# Side-chain swaps in a minibinder against a Caulobacteraceae FMN-binding protein

Target sequence: MGRMETKTETAGSRVLRVLSENRVMAVATLRADGWPQATMVGYIHDGLVLYFAIGRGSQKLANMARDPRISVAIGHHEPVEAGPRGLSLAATVSEVTDPGAVLRLNDLIQERYPEQAVFTPQGGSVAVMKALPVVFSLIDPASGQDRPLLLRVDRSGALKPEAVPA

Starting binder sequence: SYLTKKQANQIIKDFKDFIISEGVDPEAAKEGVSSLVNYVKNGFKGTLEELEFLLYIIYLNFQD

Predicted complex (target, then binder):
């Protein structure tokens, strides 16, 4: 029977699916006075790593330069029979300054999203940012779960469920 | 329905003019749309909604 041959999707695969199904994320940064700033940015992912571009004169770049910790929300609510619908994460950000790294990122964009604008290698008006997640919270009401599944990124870059001590 | 190349190029130009009027540096605006202009030249077959979404992503690059 075909149902028994279907592989169960891992939590890590569900995270990657949410990342691949979305093109825009909300990013929260910290202003100098401690108030959060939340803005929408377009992104692309390579595995669990997120890349996005922001204006060099933007408030959010100044915030990130002062404090590289960000919070991110991705996805939106869909009918309950749909797959995983939401993802939040904490990450640290840094600017991608190597022109060769920008060109390699553009190759990834062209391969996966040929309609999407690529990043300028010379960097003019935008900063290309790299977000390295430390923890994900997967929100999946379609699975009957009433609370998020927490997944921490270990030192090897692998996702591990948050365990409750016995 | 799909946009023609002429329609798509006009929409991109209007978007560029709009963000310049909002204070974006003209060279930055040109850089911001350059890849999309090339994509249209190279055979974009998309709807208005699809093009507007791509412009929205570009617009986000200029938000504070």
């Amino acid at each position: 029977m075909g149902r028994m041959e279907t592989k169960t999707e891992t939590a890590g695969s569900r995270v990657l699916r949410v990342l691949s199904e979305n093109r825009v994320m909300a990013v929260a940064t910290l202003r100098a006075d401690g108030w959060p700033q939340a803005t929408m940015v377009g992104y692309i992912h390579d595995g669990l790593v997120l890349y996005f571009a922001i204006g060099r004169g933007s408030q959010k770049l100044a915030n990130m330069a002062r404090d590289p910790r960000i919070s991110v929300a991705i996805g939106h609510h869909e009918p309950v029979e749909a797959g995983p619908r939401g993802l939040s994460l904490a990450a640290t950000v840094s600017e991608v300054t190597d022109p060769g790294a920008v060109l390699r990122l553009n190759d990834l964009i062209q391969e996966r999203y040929p309609e999407q604008a690529v990043f300028t290698p010379q960097g003019g008006s935008v900063a290309v940012m790299k977000a390295l997640p430390v923890v994900f919270s997967l929100i999946d009401p379609a699975s009957g779960q009433d609370r998020p599944l927490l997944l921490r990124v270990d030192r090897s870059g692998a996702l591990k469920p948050e365990a409750v001590p016995a | 329905s799909y946009l023609t190349k002429k329609q798509a190029n006009q929409i991109i130009k209007d978007f560029k003019d709009f963000i310049i009027s909002e204070g974006v540096d003209p060279e930055a605006a040109k850089e911001g749309v350059s890849s999309l202009v090339n994509y249209v030249k190279n055979g974009f077959k998309g709807t208005l909604e699809e093009l507007e979404f791509l412009l929205y992503i570009i617009y986000l690059n200029f938000q504070d």

The target was a pyridoxamine 5'-phosphate oxidase-related FMN-binding protein from Caulobacteraceae. Helix 2 of the 64-residue binder lay along the target's loop from Pro114 to Ser125. Helix 3 covered the target's strand residues Val24, Met40 and Val41, and the end of the binder chain formed backbone hydrogen bonds with target Gly55, Gln59 and Lys60.

All structures and changes in binding were predicted by computation, and none was confirmed by measurement. Each mutant was made from, and compared with, the best design so far, called the template.

## Leu54 to Ala

The Leu54 to Ala mutant was predicted to be strongly affinity-enhancing. In helix 3, alanine rested against target Glu115 as leucine had. Binder Ile57 gained a contact with target Gly42, while binder Tyr56 left target Val24. The smaller side chain may have let the helix settle more favorably. Ala54 was carried forward.

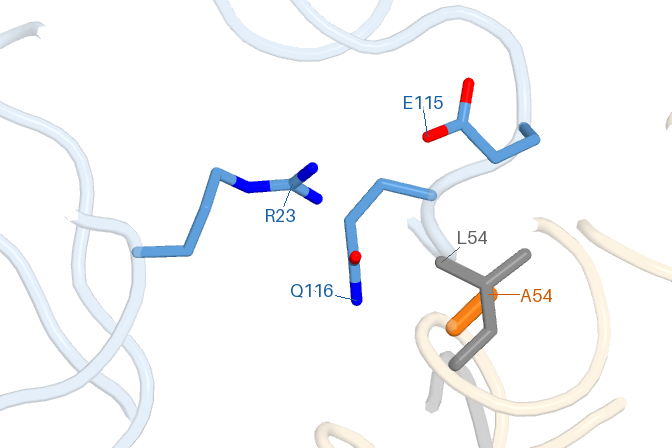
Leu54 to Ala near target Arg23, Glu115 and Gln116, with the old side chain in gray, the new one in orange and target residues in blue. In every panel, a dashed line is a polar contact in that particular model; the text follows the consensus of the predictions, so the two can differ.

## Leu36 to Val and Leu60 to Lys

Set against the template, the mutant combining Leu36 to Val and Leu60 to Lys was a far weaker predicted binder. Leu36 had only grazed target Glu115, whereas Leu60 had sat against target Met40 and Val41. The mutant could not be placed reliably on the target. A charge on that nonpolar patch was a plausible cause, although this pair did not separate the swaps.

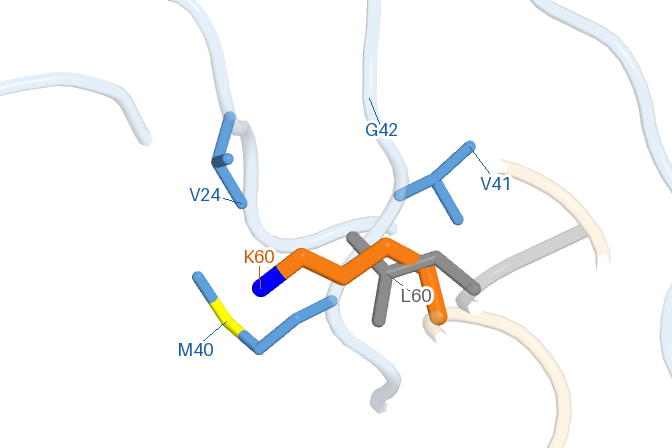
Leu60 to Lys beside target Val24, Met40, Val41 and Gly42.

## Ala28 to Val and Glu31 to Gln

With Ala28 to Val and Glu31 to Gln, affinity was estimated to be far below the template's. Position 28 brushed target Ser125 with either side chain. Glu31 had hydrogen-bonded to target Thr120 and Ser125, but Gln31 made only glancing contact with the loop. A neutral amide probably accepted these bonds less well than a carboxylate, though valine may have shared the blame.

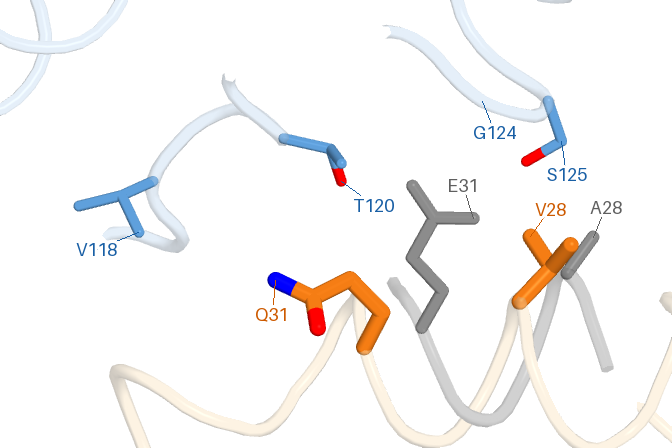
Glu31 to Gln and Ala28 to Val, with target Val118, Thr120, Gly124 and Ser125.

## Asp64 to Phe

Asp64 to Phe was computed to be strongly affinity-lowering. The binder's terminal aspartate had lain against target Gln59 and hydrogen-bonded to the target backbone at Gln59 and Lys60. Phenylalanine lost these contacts, and its backbone bonded to target Gln37. A small acidic residue likely suited this polar, helical part of the target better than a bulky ring.

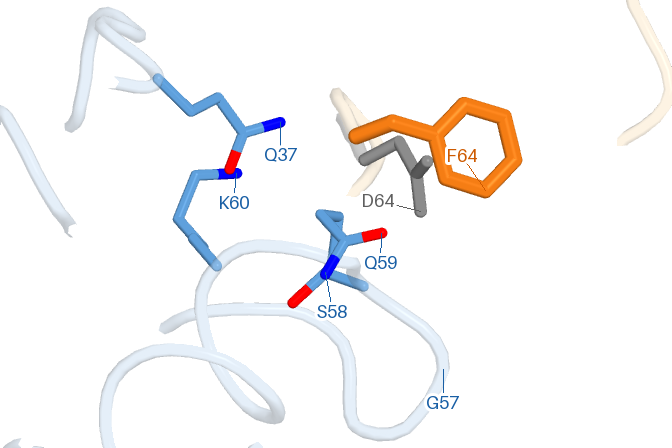
Asp64 to Phe among target Gln37, Ser58, Gln59 and Lys60.

## Phe53 to Tyr

The Phe53 to Tyr mutant was modelled as a much weaker binder than the template. Both rings leaned on target Arg23, so the local contacts did not explain the drop. Elsewhere, binder Glu31 lost contact with target Gly124 and the Ser125 backbone, and binder Ile58 left target Ala117. The added hydroxyl may have shifted the binder as a whole.

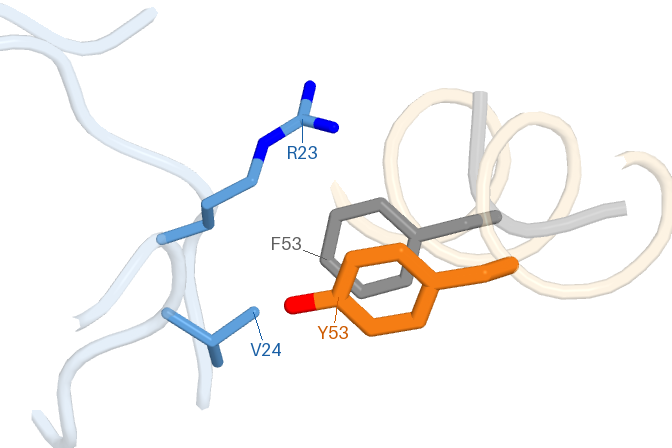
Phe53 to Tyr next to target Arg23 and Val24.

## Glu31 to Asp

The affinity of the Glu31 to Asp mutant was estimated to be far higher than the template's. The shorter acid kept the hydrogen bonds from helix 2 to target Thr120 and Ser125. Binder Ala28 and Phe62 also engaged Ser125, and binder Tyr39 traded packing against target Pro114 and Glu115 for a bond to the target's Gln116 backbone. The gain may have reflected this wider adjustment more than the aspartate's own contacts. Asp31 entered the template.

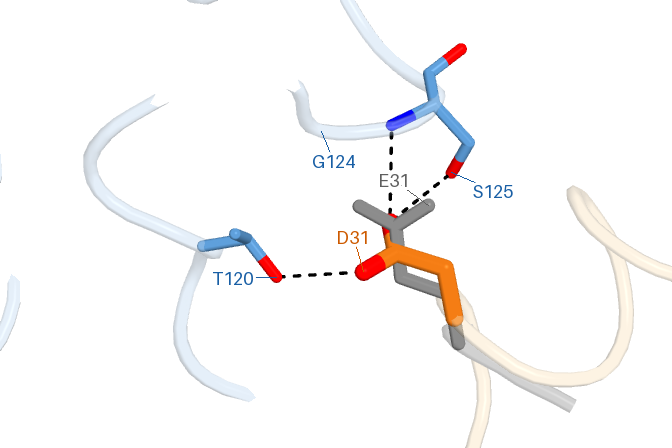
Glu31 to Asp with target Thr120, Gly124 and Ser125.

## Ser35 to Tyr

Ser35 to Tyr was predicted to lower affinity sharply. Serine, in helix 2, had hydrogen-bonded to the backbone of target Val118. Tyrosine instead lay against target Val118 and Gln122 and bonded to the latter, while binder Leu36 lost target Ala117 and binder Asp31 shifted along the loop. The new contacts apparently could not replace a small side chain's close approach to the backbone.

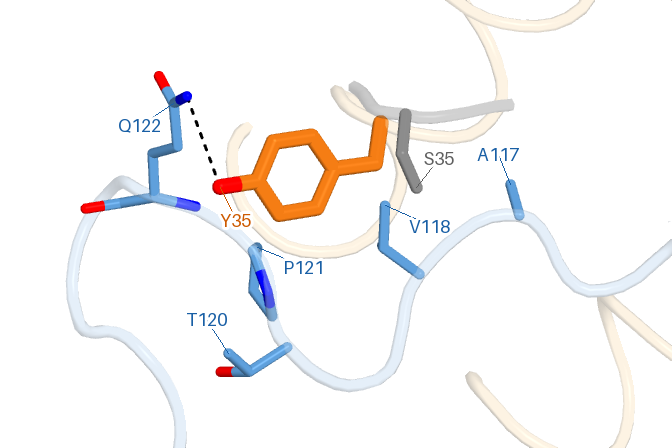
Ser35 to Tyr alongside target Ala117, Val118, Thr120, Pro121 and Gln122.

## Gly46 to Tyr and Asn61 to Thr

Compared with the template, the mutant carrying Gly46 to Tyr and Asn61 to Thr was a stronger predicted binder. Gly46, in a binder loop, had made no lasting contact, whereas tyrosine lay against target Glu115 and hydrogen-bonded to its backbone. Thr61 retained asparagine's contacts with target Ala53 and Gly55 and also reached target Ile54. Binder Asp31 lost bonds to target Thr120 and Ser125. Either swap could have supplied the gain, and both were carried forward.

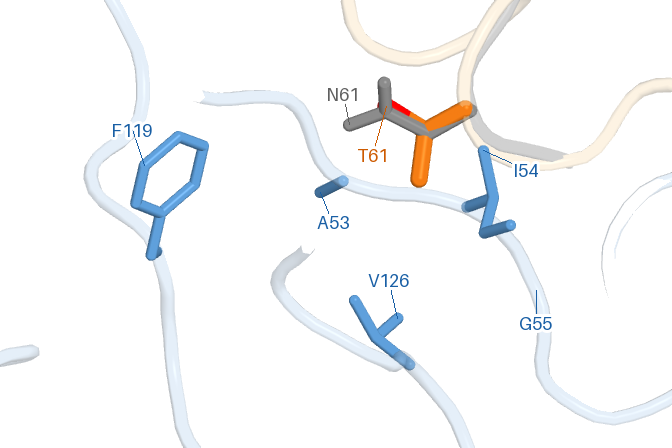
Asn61 to Thr near target Ala53, Ile54, Gly55, Phe119 and Val126.

## Asp31 to Glu

The estimated affinity of the Asp31 to Glu mutant was close to the template's. Aspartate by now only skimmed target Thr120 and Gln122, and glutamate reached target Ser125 with a hydrogen bond. The earlier advantage of the shorter acid therefore seemed to depend on the surrounding design. Asp31 stayed.

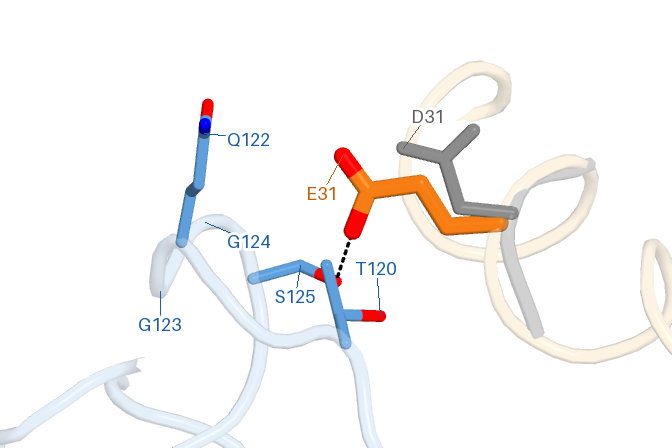
Asp31 to Glu beside target Thr120, Gln122 and Ser125.

## Ser35 to Tyr and Ile57 to His

Together, Ser35 to Tyr and Ile57 to His were computed to be strongly affinity-lowering. Tyr35 again gave up the bond to the target's Val118 backbone. His57 kept isoleucine's contact with target Gly42 and added hydrogen bonds to target Arg23 and Gln116. Because Tyr35 alone had fared poorly in an earlier template, it may have accounted for the loss, leaving the effect of histidine unresolved.

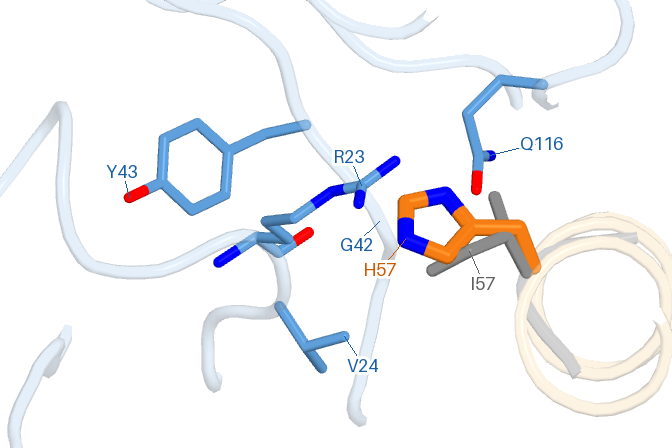
Ile57 to His among target Arg23, Val24, Gly42, Tyr43 and Gln116.

## Leu60 to Lys

Leu60 to Lys on its own gave a far weaker predicted binder than the template. Leucine had covered target Val24, Met40 and Val41, and with lysine no dependable binding arrangement emerged. This swap was thus sufficient for a large loss without Leu36 to Val, probably because burying a charged amine against nonpolar residues is costly.

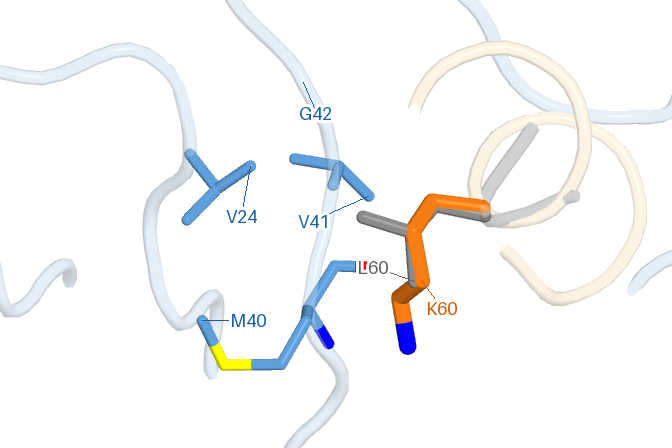
Leu60 to Lys, laid onto the template's pose, with target Val24, Met40, Val41 and Gly42.

## Tyr39 to Lys

Tyr39 to Lys was predicted to be affinity-preserving. Tyrosine had hydrogen-bonded to the target backbone at Gln116, and lysine did so at Pro114. Binder Ala54 also gained contact with target Gln116. One long hydrogen-bond donor could apparently stand in for another at this helix 2 position. The template kept Tyr39.

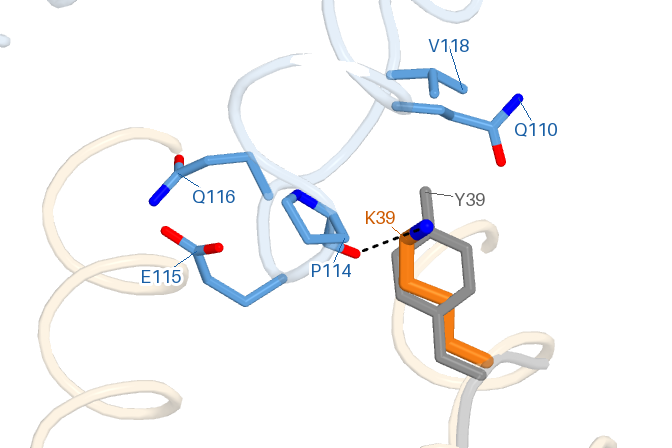
Tyr39 to Lys near target Pro114, Glu115 and Gln116.

## Thr61 to Phe

Set against the template, the Thr61 to Phe mutant was modelled as a weaker binder. Its contacts with target Ala53 and Gly55 survived, but the ring exchanged target Ile54 for Pro121 and Val126. Meanwhile, binder Ser35, Leu36 and Tyr39 lost their holds on target Val118, Ala117 and Gln116, respectively. The added bulk may have pushed the target loop away from helix 2.

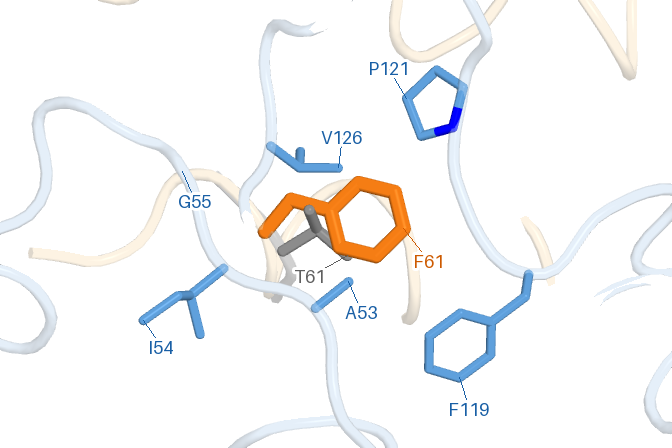
Thr61 to Phe with target Ala53, Ile54, Gly55, Pro121 and Val126.

## Ala54 to Ser

The affinity of the Ala54 to Ser mutant was estimated to be about that of the template. Alanine had been in only light contact with target Glu115 and Gln116, and serine added a hydrogen bond to the Glu115 backbone. Taken with the leucine result, this suggested that small size mattered more here than polarity. Ala54 was retained.

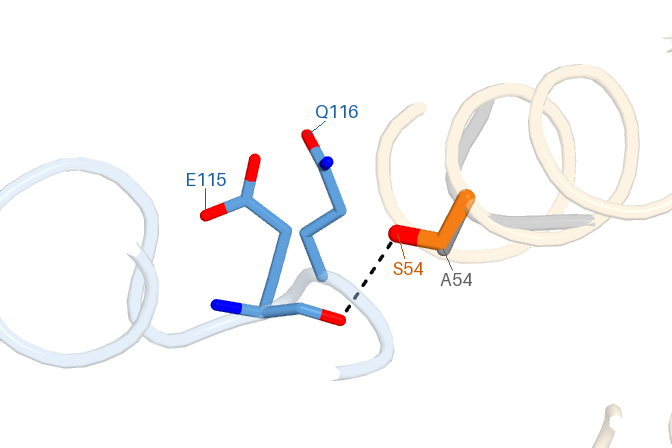
Ala54 to Ser next to target Glu115 and Gln116.

## Tyr46 to Asp

Tyr46 to Asp was computed to lower affinity greatly. Aspartate scarcely reached target Glu115, losing both the packing and the backbone hydrogen bond that tyrosine had provided. Repulsion between the two acids may have added to the loss, so the result did not establish how much tyrosine had gained over the original glycine.

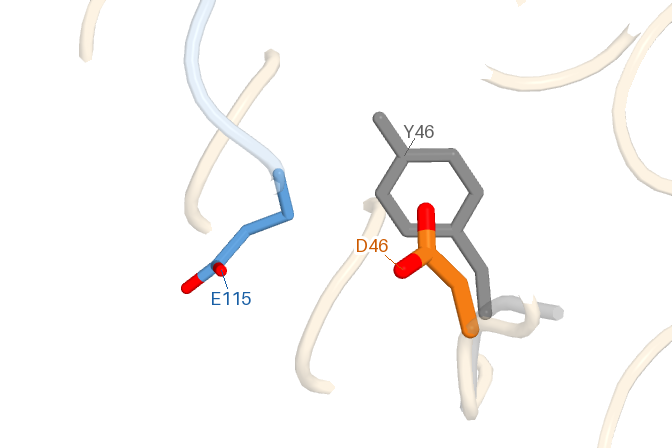
Tyr46 to Asp beside target Glu115.

## Tyr39 to Lys and Ile57 to Val

The mutant with Tyr39 to Lys and Ile57 to Val was predicted to bind about as well as the template. Lys39 again bonded to the target's Pro114 backbone. The shorter Val57 had little contact with target Gly42, but binder Phe53 and Ala54 closed onto target Gln116, perhaps in compensation. Neither swap was kept.

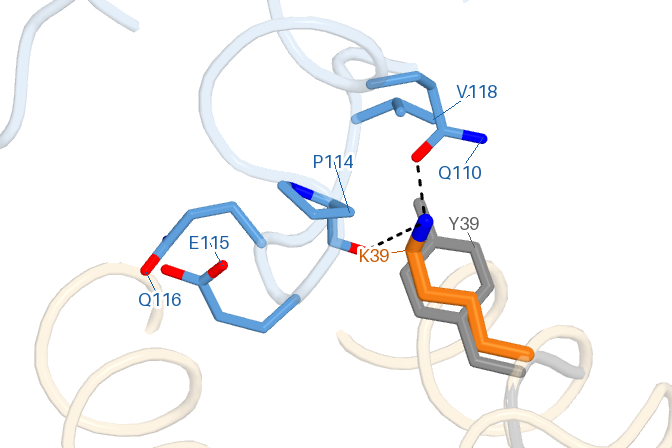
Tyr39 to Lys with target Gln110, Pro114, Glu115, Gln116 and Val118.

## Gly32 to Ala

For Gly32 to Ala, estimated affinity was close to the template's. Both residues only grazed target Ala117, and a backbone hydrogen bond from binder Asp64 to target Gln37 was lost without evident cost. Helix 2 seemed to have room for a methyl group here but gained nothing from it. Gly32 remained.

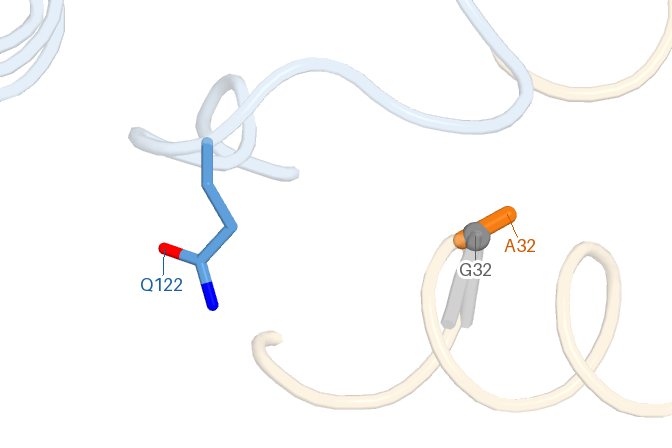
Gly32 to Ala, shown with target Gln122.

## The final design and its interface

The best design was the mutant that introduced Gly46 to Tyr and Asn61 to Thr, on top of Leu54 to Ala and Glu31 to Asp. It was predicted to bind far more strongly than the starting design, and its interface was modelled with confidence.

Final sequence: SYLTKKQANQIIKDFKDFIISEGVDPEAAKDGVSSLVNYVKNGFKYTLEELEFALYIIYLTFQD

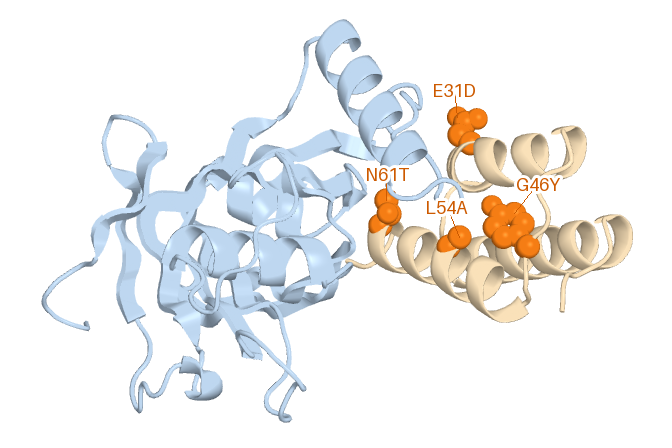
The whole final complex, with the target in pale blue, the binder in pale orange and side chains that differ from the start as orange spheres.

The predictions favored a largely nonpolar face on binder helix 3, with Leu60 over target Val24, Met40 and Val41, Phe53 against target Arg23 and Val24, and an aliphatic residue at position 57 near target Gly42. Binder Ile58 and Phe62 extended this face to target Ala117 and Val126. Position 54 was best kept small, as alanine or serine. At the end of the binder, a compact Thr61 and an acidic Asp64 suited backbone pairing with target Gly55, Gln59 and Lys60.

Along the target loop, the predictions favored binder Ser35 against the target's Val118 backbone, binder Tyr46 against target Glu115, a long hydrogen-bond donor at position 39 and probably an acid at position 31, where either length served in the final template. They disfavored lysine at binder position 60, aspartate at 46, leucine at 54, tyrosine at 53, and aromatic bulk at 35, 61 or 64, even where the larger residue made new contacts of its own.